Design review of a nanobody against a YezG family immunity protein

The surface that the nanobody covered combined a stretch of helix, several loops and the adjoining strand structure, and it mixed small, aromatic and charged residues. It belonged to the target, a YezG family immunity protein from Oceanospirillales.

Target sequence: MDKTIDEVYASIGQQIAGAIKDYWSEAWLFVEFFEDAANFKGEYDSDSERKHYEVPDDVFDDFDVLYEITTEGGSNRWNRAKFTLYPDGKFNIDFQWDQALADEIAANS

Starting nanobody (VHH): QVQLQESGGGLVQPGGSLRLSCAASGTTISGIPMGWYRQAPGKERELVASINFFDGTFYAESVEGRFTISRDNVKNTLYLQMNSLKPEDTAMYYCRDYVTNSWGQGTQVTVSS

Backbone model:
């Protein structure tokens, strides 16, 4: 059975929180999404220091599902996302179309 | 205001056990990420164990298999069960609430022959 969007968001949040091994006050997942690849960068703040976490592989699968849900029918395209997570499990996600990124990908294909 | 009160420290022989408690007030700890830290004289404070918002746990390599973090949501208390204690576990132990960034006052654990 396919995951719902709420289940996908919960999975992403749990994967991020499980990857951070120390105190954190806010965490982020930065996503660049291409037709045949994606880049993920994980960051969090700990005691006023910006740190990186290793993004779990399962997050990649979750974002494949999320992309299909959020762009169904070809509207609402995005090529960047920012997932923000707080320690209590609350989150926010922002989607963006970055034309410079789209142009760079087109020039190299 | 969140307040955290550690207890359960003491003097114990190598190989012994202690259970530390961190009683919380001003919040419920269910779903709240928290951690146990320790600081030996002359050393930096270090994370020993933590529990996240979905009860996933992390342990420092030096204590894995010997220490267990848990919580009792009814008593609103975080625990650290410390087994097979070693002299290098001697330190002041603190609990920390990650949401408010609050610390307890600490409880001393001394492992000595």

In the binder's CDR2, F53 lay against target Q14 and A17 on the helix and against target D88 and G89, while F54 met target Q14 and F58 met target K21. From CDR3, R96, Y98 and N101 gathered around target Y23, a loop residue, and R96 also formed a salt bridge with target D47. Binder P33, in CDR1, rested on target P87, and framework residue L47 on target D22.

All structures and binding outcomes here were predicted in silico by modelling the interface, not measured. Each step applied an edit to the incumbent, the best design so far, and was judged against it.

1. As for Y98M, the binder ended up with far worse predicted binding. Its CDR3 tyrosine had rested against target Y23, and with methionine there the nanobody could not be placed reliably. A flexible thioether chain was probably a poor substitute for a flat ring against the target's own aromatic ring.

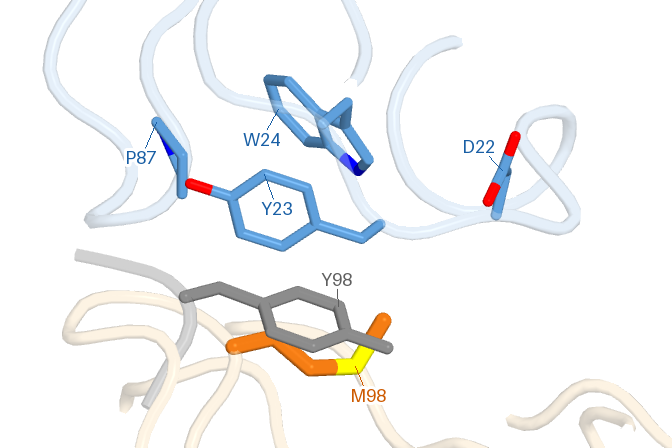
Y98M beside target D22, Y23, W24 and P87, with the old side chain in gray, the new one in orange and the target's residues in blue. These views use one predicted model apiece and draw its polar contacts as dashes; the description keeps to bonds found in a majority of the models.

2. In terms of predicted binding, N52D was a large step backward from the incumbent. This CDR2 asparagine had only grazed target A17 and G18, and the aspartate variant had no dependable binding position. Since the shape hardly changed, the likely cost was a negative charge beside the helix or the loss of the amide's hydrogen-bond donor.

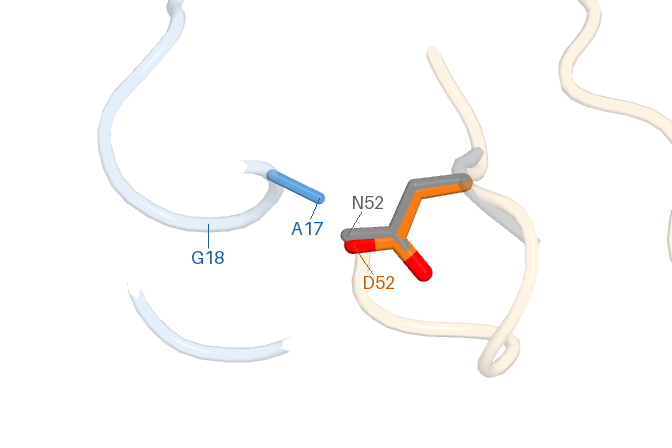
N52D near target A17 and G18, with the variant laid onto the earlier design's pose.

3. The R96K mutant was expected to bind far less avidly than the incumbent. The CDR3 arginine had lain against target Y23 while pairing with target D47. Lysine kept the charge but gave no convincing complex, suggesting that the reach and flat guanidinium group of arginine mattered too.

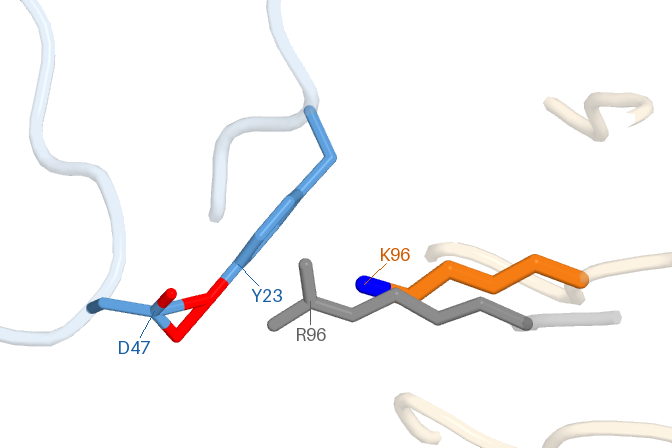
R96K with target Y23 and D47.

4. With F53S, the binder ended up binding far worse in the prediction. The CDR2 ring had spanned target Q14, A17, D88 and G89. Serine instead hydrogen-bonded to the backbone of target P87, and binder F54 picked up contacts with target G13 and A17. These gains apparently could not repay the loss of a nonpolar ring bridging the helix and the neighbouring loop.

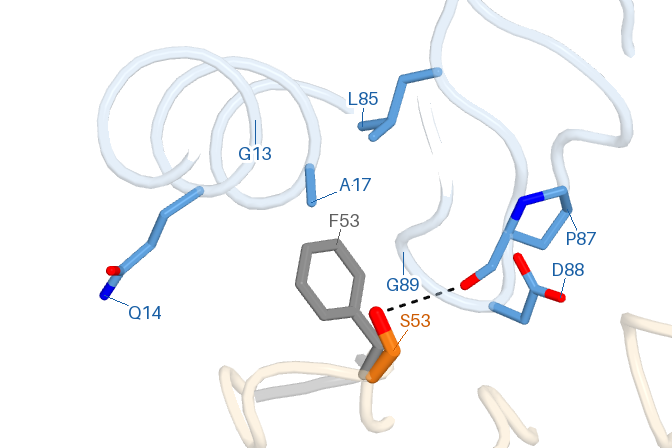
F53S among target Q14, A17, P87, D88 and G89.

5. For modelled binding, F53Y was a major setback relative to the incumbent. Tyrosine retained the ring that had met target Q14, A17, D88 and G89, yet no trustworthy arrangement of the complex emerged. The site may have had neither room nor a partner for the added hydroxyl. Together with the serine result, this pointed to a close, nonpolar fit.

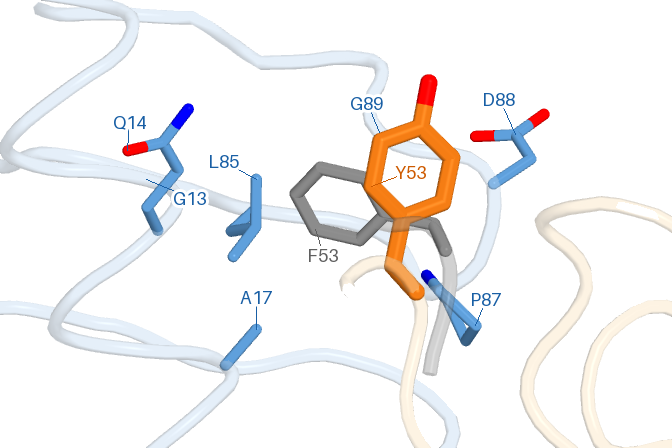
F53Y among target Q14, A17, L85, D88 and G89.

6. The G56L mutant was predicted to bind more avidly than the incumbent. Glycine at this CDR2 position had made no lasting target contact, whereas leucine brushed target G18. Elsewhere, binder Y37 gained a hydrogen bond to target D22, binder S50 bonded to the backbone of target K21, and binder Y98 came against target D22. The leucine's own contact was so light that the benefit may have come from a small shift in how the nanobody sat. G56L was carried forward.

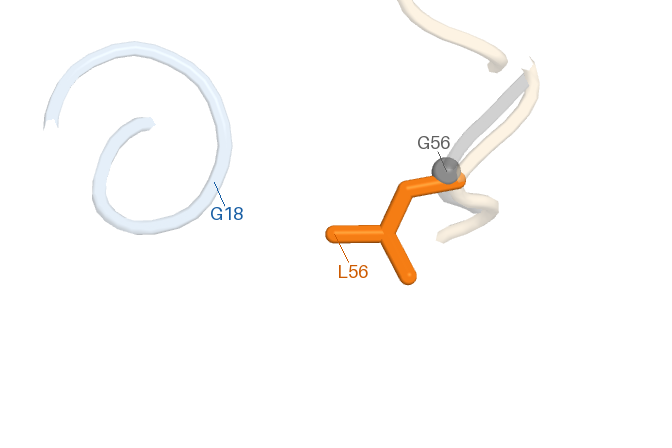
G56L beside target G18.

7. As for G31T, the binder ended up far worse in computed binding. The CDR1 glycine had just reached target D88, and threonine left the binder's placement uncertain. That faint contact did not explain the loss, though the loop may have needed a backbone shape that a branched residue resists.

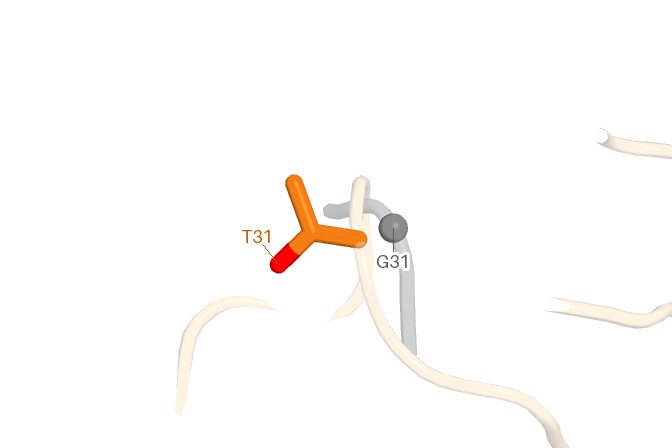
G31T, with no target residue close enough to be drawn.

8. In terms of predicted binding, Y98W was neither a gain nor a loss. Tryptophan kept the tyrosine's contacts with target D22 and Y23 and extended to target W24. Meanwhile the hydrogen bonds from binder Y37 and S50 disappeared, as did the contact of binder N101 with target Y23. The larger ring seemed to trade some interactions for others, and the incumbent kept Y98.

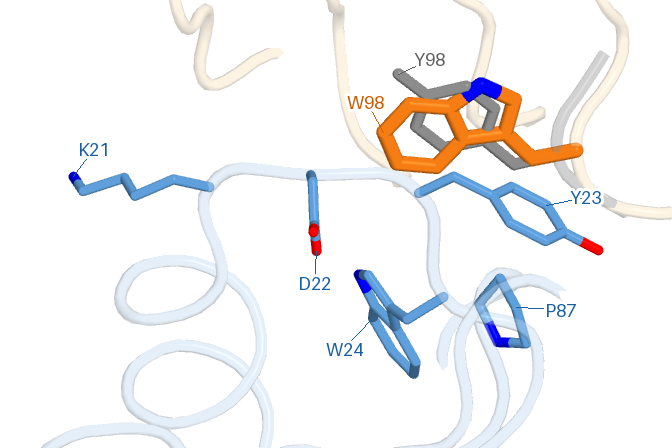
Y98W with target K21, D22, Y23, W24 and P87.

9. The F58H mutant was expected to bind about as well as the incumbent. Like the CDR2 phenylalanine, histidine lay against target K21, and it added a hydrogen bond to the backbone of target G18. Binder L56 also settled more fully onto that glycine. The greater cost of burying a polar ring may have offset these additions, and the edit was not retained.

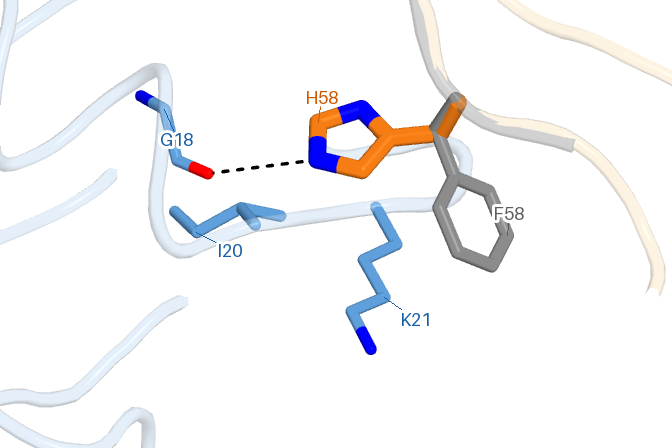
F58H with target G18, I20 and K21.

10. With Y98D, the binder ended up with far weaker predicted binding. The ring that had covered target D22 and Y23 was gone, and no reliable bound structure was found. Aspartate offered little surface to the target tyrosine and may also have been repelled by target D22.

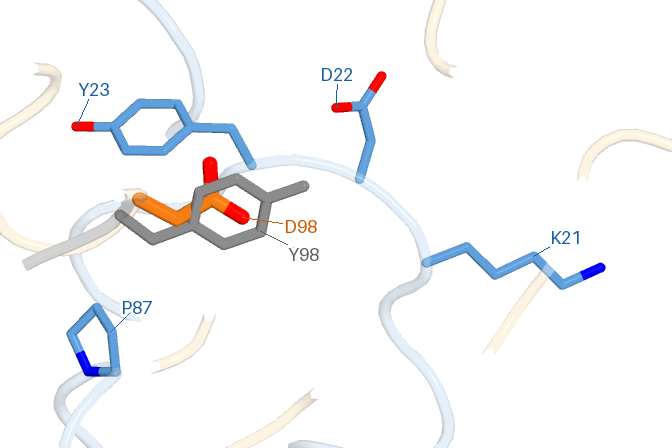
Y98D superimposed on the earlier design's pose, near target K21, D22, Y23 and P87.

11. For computed binding, F54R was a long step backward from the incumbent. The CDR2 phenylalanine had leaned on target Q14, while the arginine variant found no well-defined position. This part of the helix plausibly suited a rigid nonpolar ring better than a long, strongly hydrated side chain.

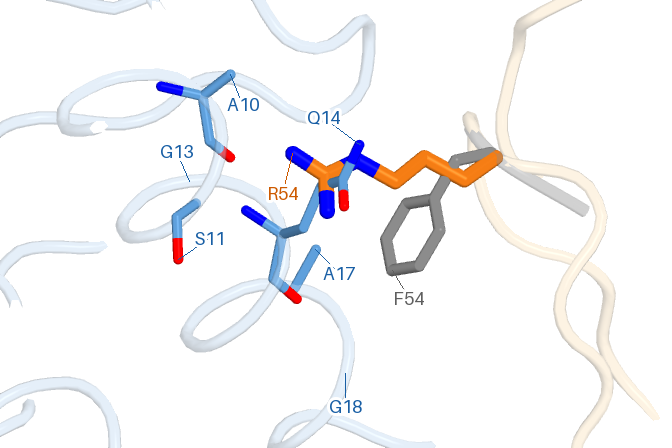
F54R laid onto the earlier design's pose, near target G13, Q14, A17 and G18.

12. The L56Y mutant was predicted to bind far less avidly than the incumbent. Leucine had skimmed target G18, and with tyrosine the complex could not be modelled with confidence. Given that leucine had improved on glycine, the position seemed to accept moderate aliphatic bulk but not a longer, rigid ring with a polar tip.

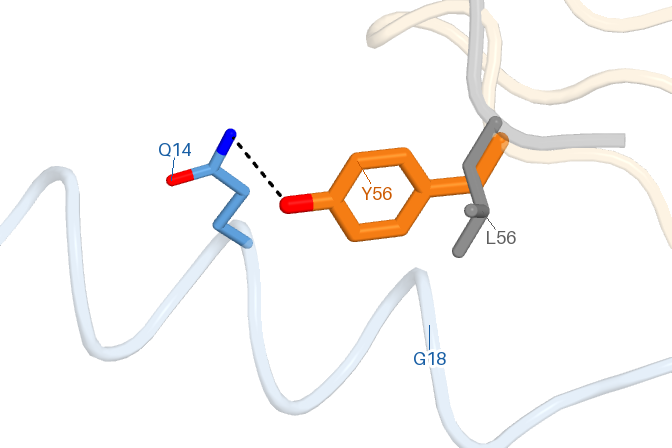
L56Y beside target Q14 and G18.

13. As for F58R, the binder ended up binding far worse in the model. Phenylalanine had lain along target K21, as had histidine, but arginine yielded no credible placement. The probable causes were the loss of an aromatic face for the lysine's hydrocarbon stem and the approach of like charges.

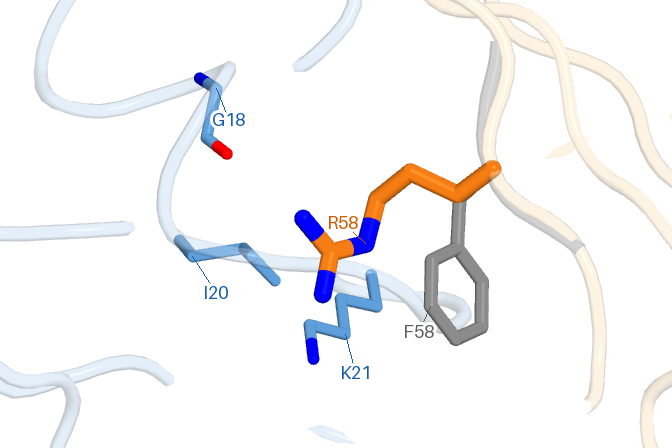
F58R superimposed on the earlier design's pose, near target G18, I20 and K21.

14. In terms of predicted binding, N101M was a large loss relative to the incumbent. The CDR3 asparagine had flanked target Y23, and methionine left the binding mode unresolved. That contact had vanished in step 8 at no net cost, so its loss alone was an unlikely explanation. The longer chain may have crowded the site or disturbed the binder's loop.

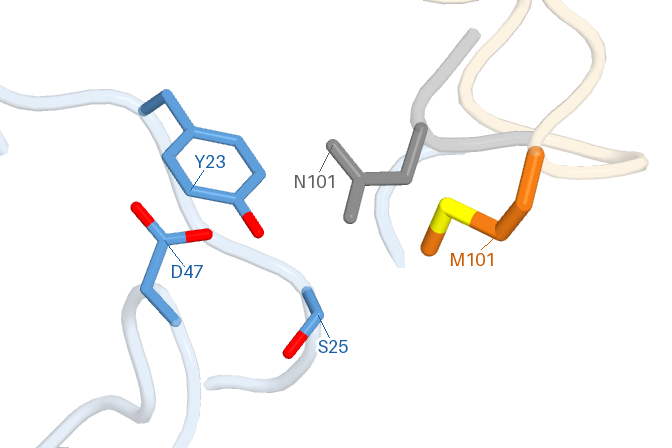
N101M with target Y23, S25 and D47.

15. The Y98I mutant was expected to bind far less avidly than the incumbent. Where tyrosine had met target D22 and Y23, isoleucine produced no dependable complex. Methionine and aspartate had also fared badly while tryptophan had held level, which implied a need for an aromatic face beyond simple hydrophobicity.

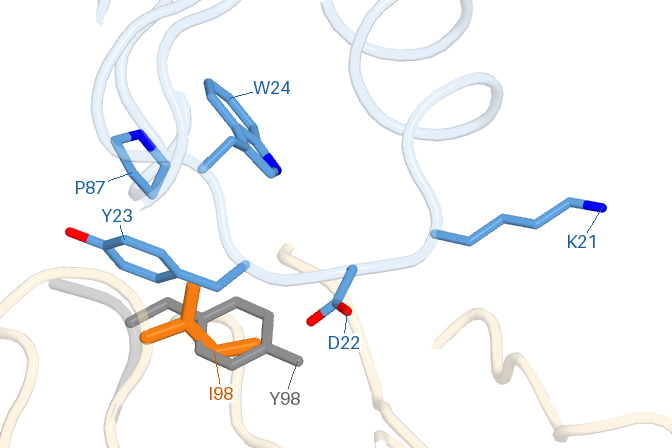
Y98I laid onto the earlier design's pose, near target D22, Y23, W24 and P87.

16. With P33S, the binder ended up with better predicted binding. The CDR1 proline had simply rested on target P87. Serine kept that contact and hydrogen-bonded to the same residue's backbone through both its own backbone and its side chain. Proline has neither a backbone NH nor a hydroxyl, which plausibly explained the gain. Binder I32 also reached target D88, and binder F53 reached target W24 and L85, although the hydrogen bonds from binder Y37 and S50 and the contact of binder Y98 with target D22 were lost. P33S was carried forward.

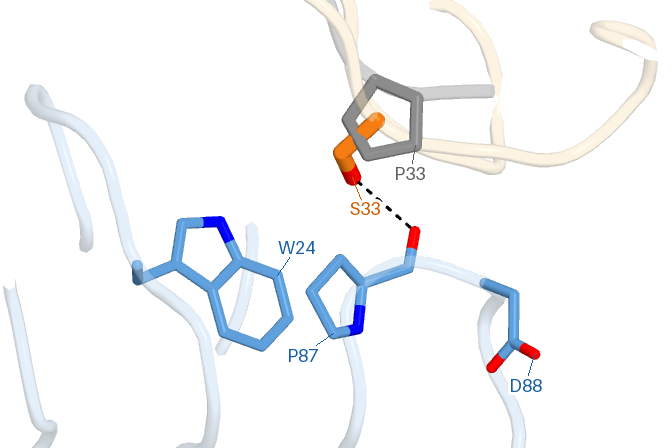
P33S with target W24, P87 and D88.

The best design overall was P33S+G56L. Its interface was modelled with confidence, and it was predicted to bind far better than the starting nanobody.

Final sequence: QVQLQESGGGLVQPGGSLRLSCAASGTTISGISMGWYRQAPGKERELVASINFFDLTFYAESVEGRFTISRDNVKNTLYLQMNSLKPEDTAMYYCRDYVTNSWGQGTQVTVSS

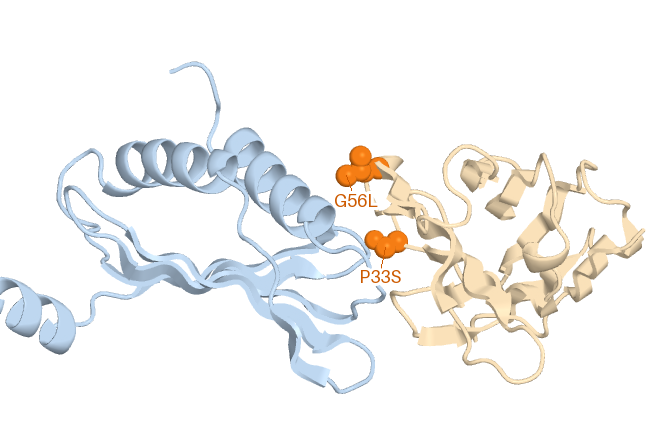
The whole final complex, with the target in pale blue, the binder in pale orange and the side chains changed by P33S+G56L as orange spheres.

Against this target, the predictions favored aromatic packing supported by well-placed polar bonds. Binder position 53 did best with phenylalanine, which finally lay among target A17, W24, L85, P87, D88 and G89, with binder F54 alongside on target Q14. Binder position 58 called for a ring against target K21, either phenylalanine or histidine. Around target Y23, the favored binder residues were tyrosine or tryptophan at 98, asparagine at 101 and arginine at 96, the last also pairing with target D47. Serine was preferred at binder position 33, where it could bond to the backbone of target P87, and leucine at 56, perhaps for an indirect effect.

On the binder, the predictions disfavored nonaromatic residues at 98, hydroxyl-bearing replacements at 53, arginine at 54 or 58, tyrosine at 56 and methionine at 101. They also favored leaving G31 and N52 alone, however light their contacts. Chemical resemblance was no safeguard, since N52D, F53Y and R96K each sharply reduced predicted binding.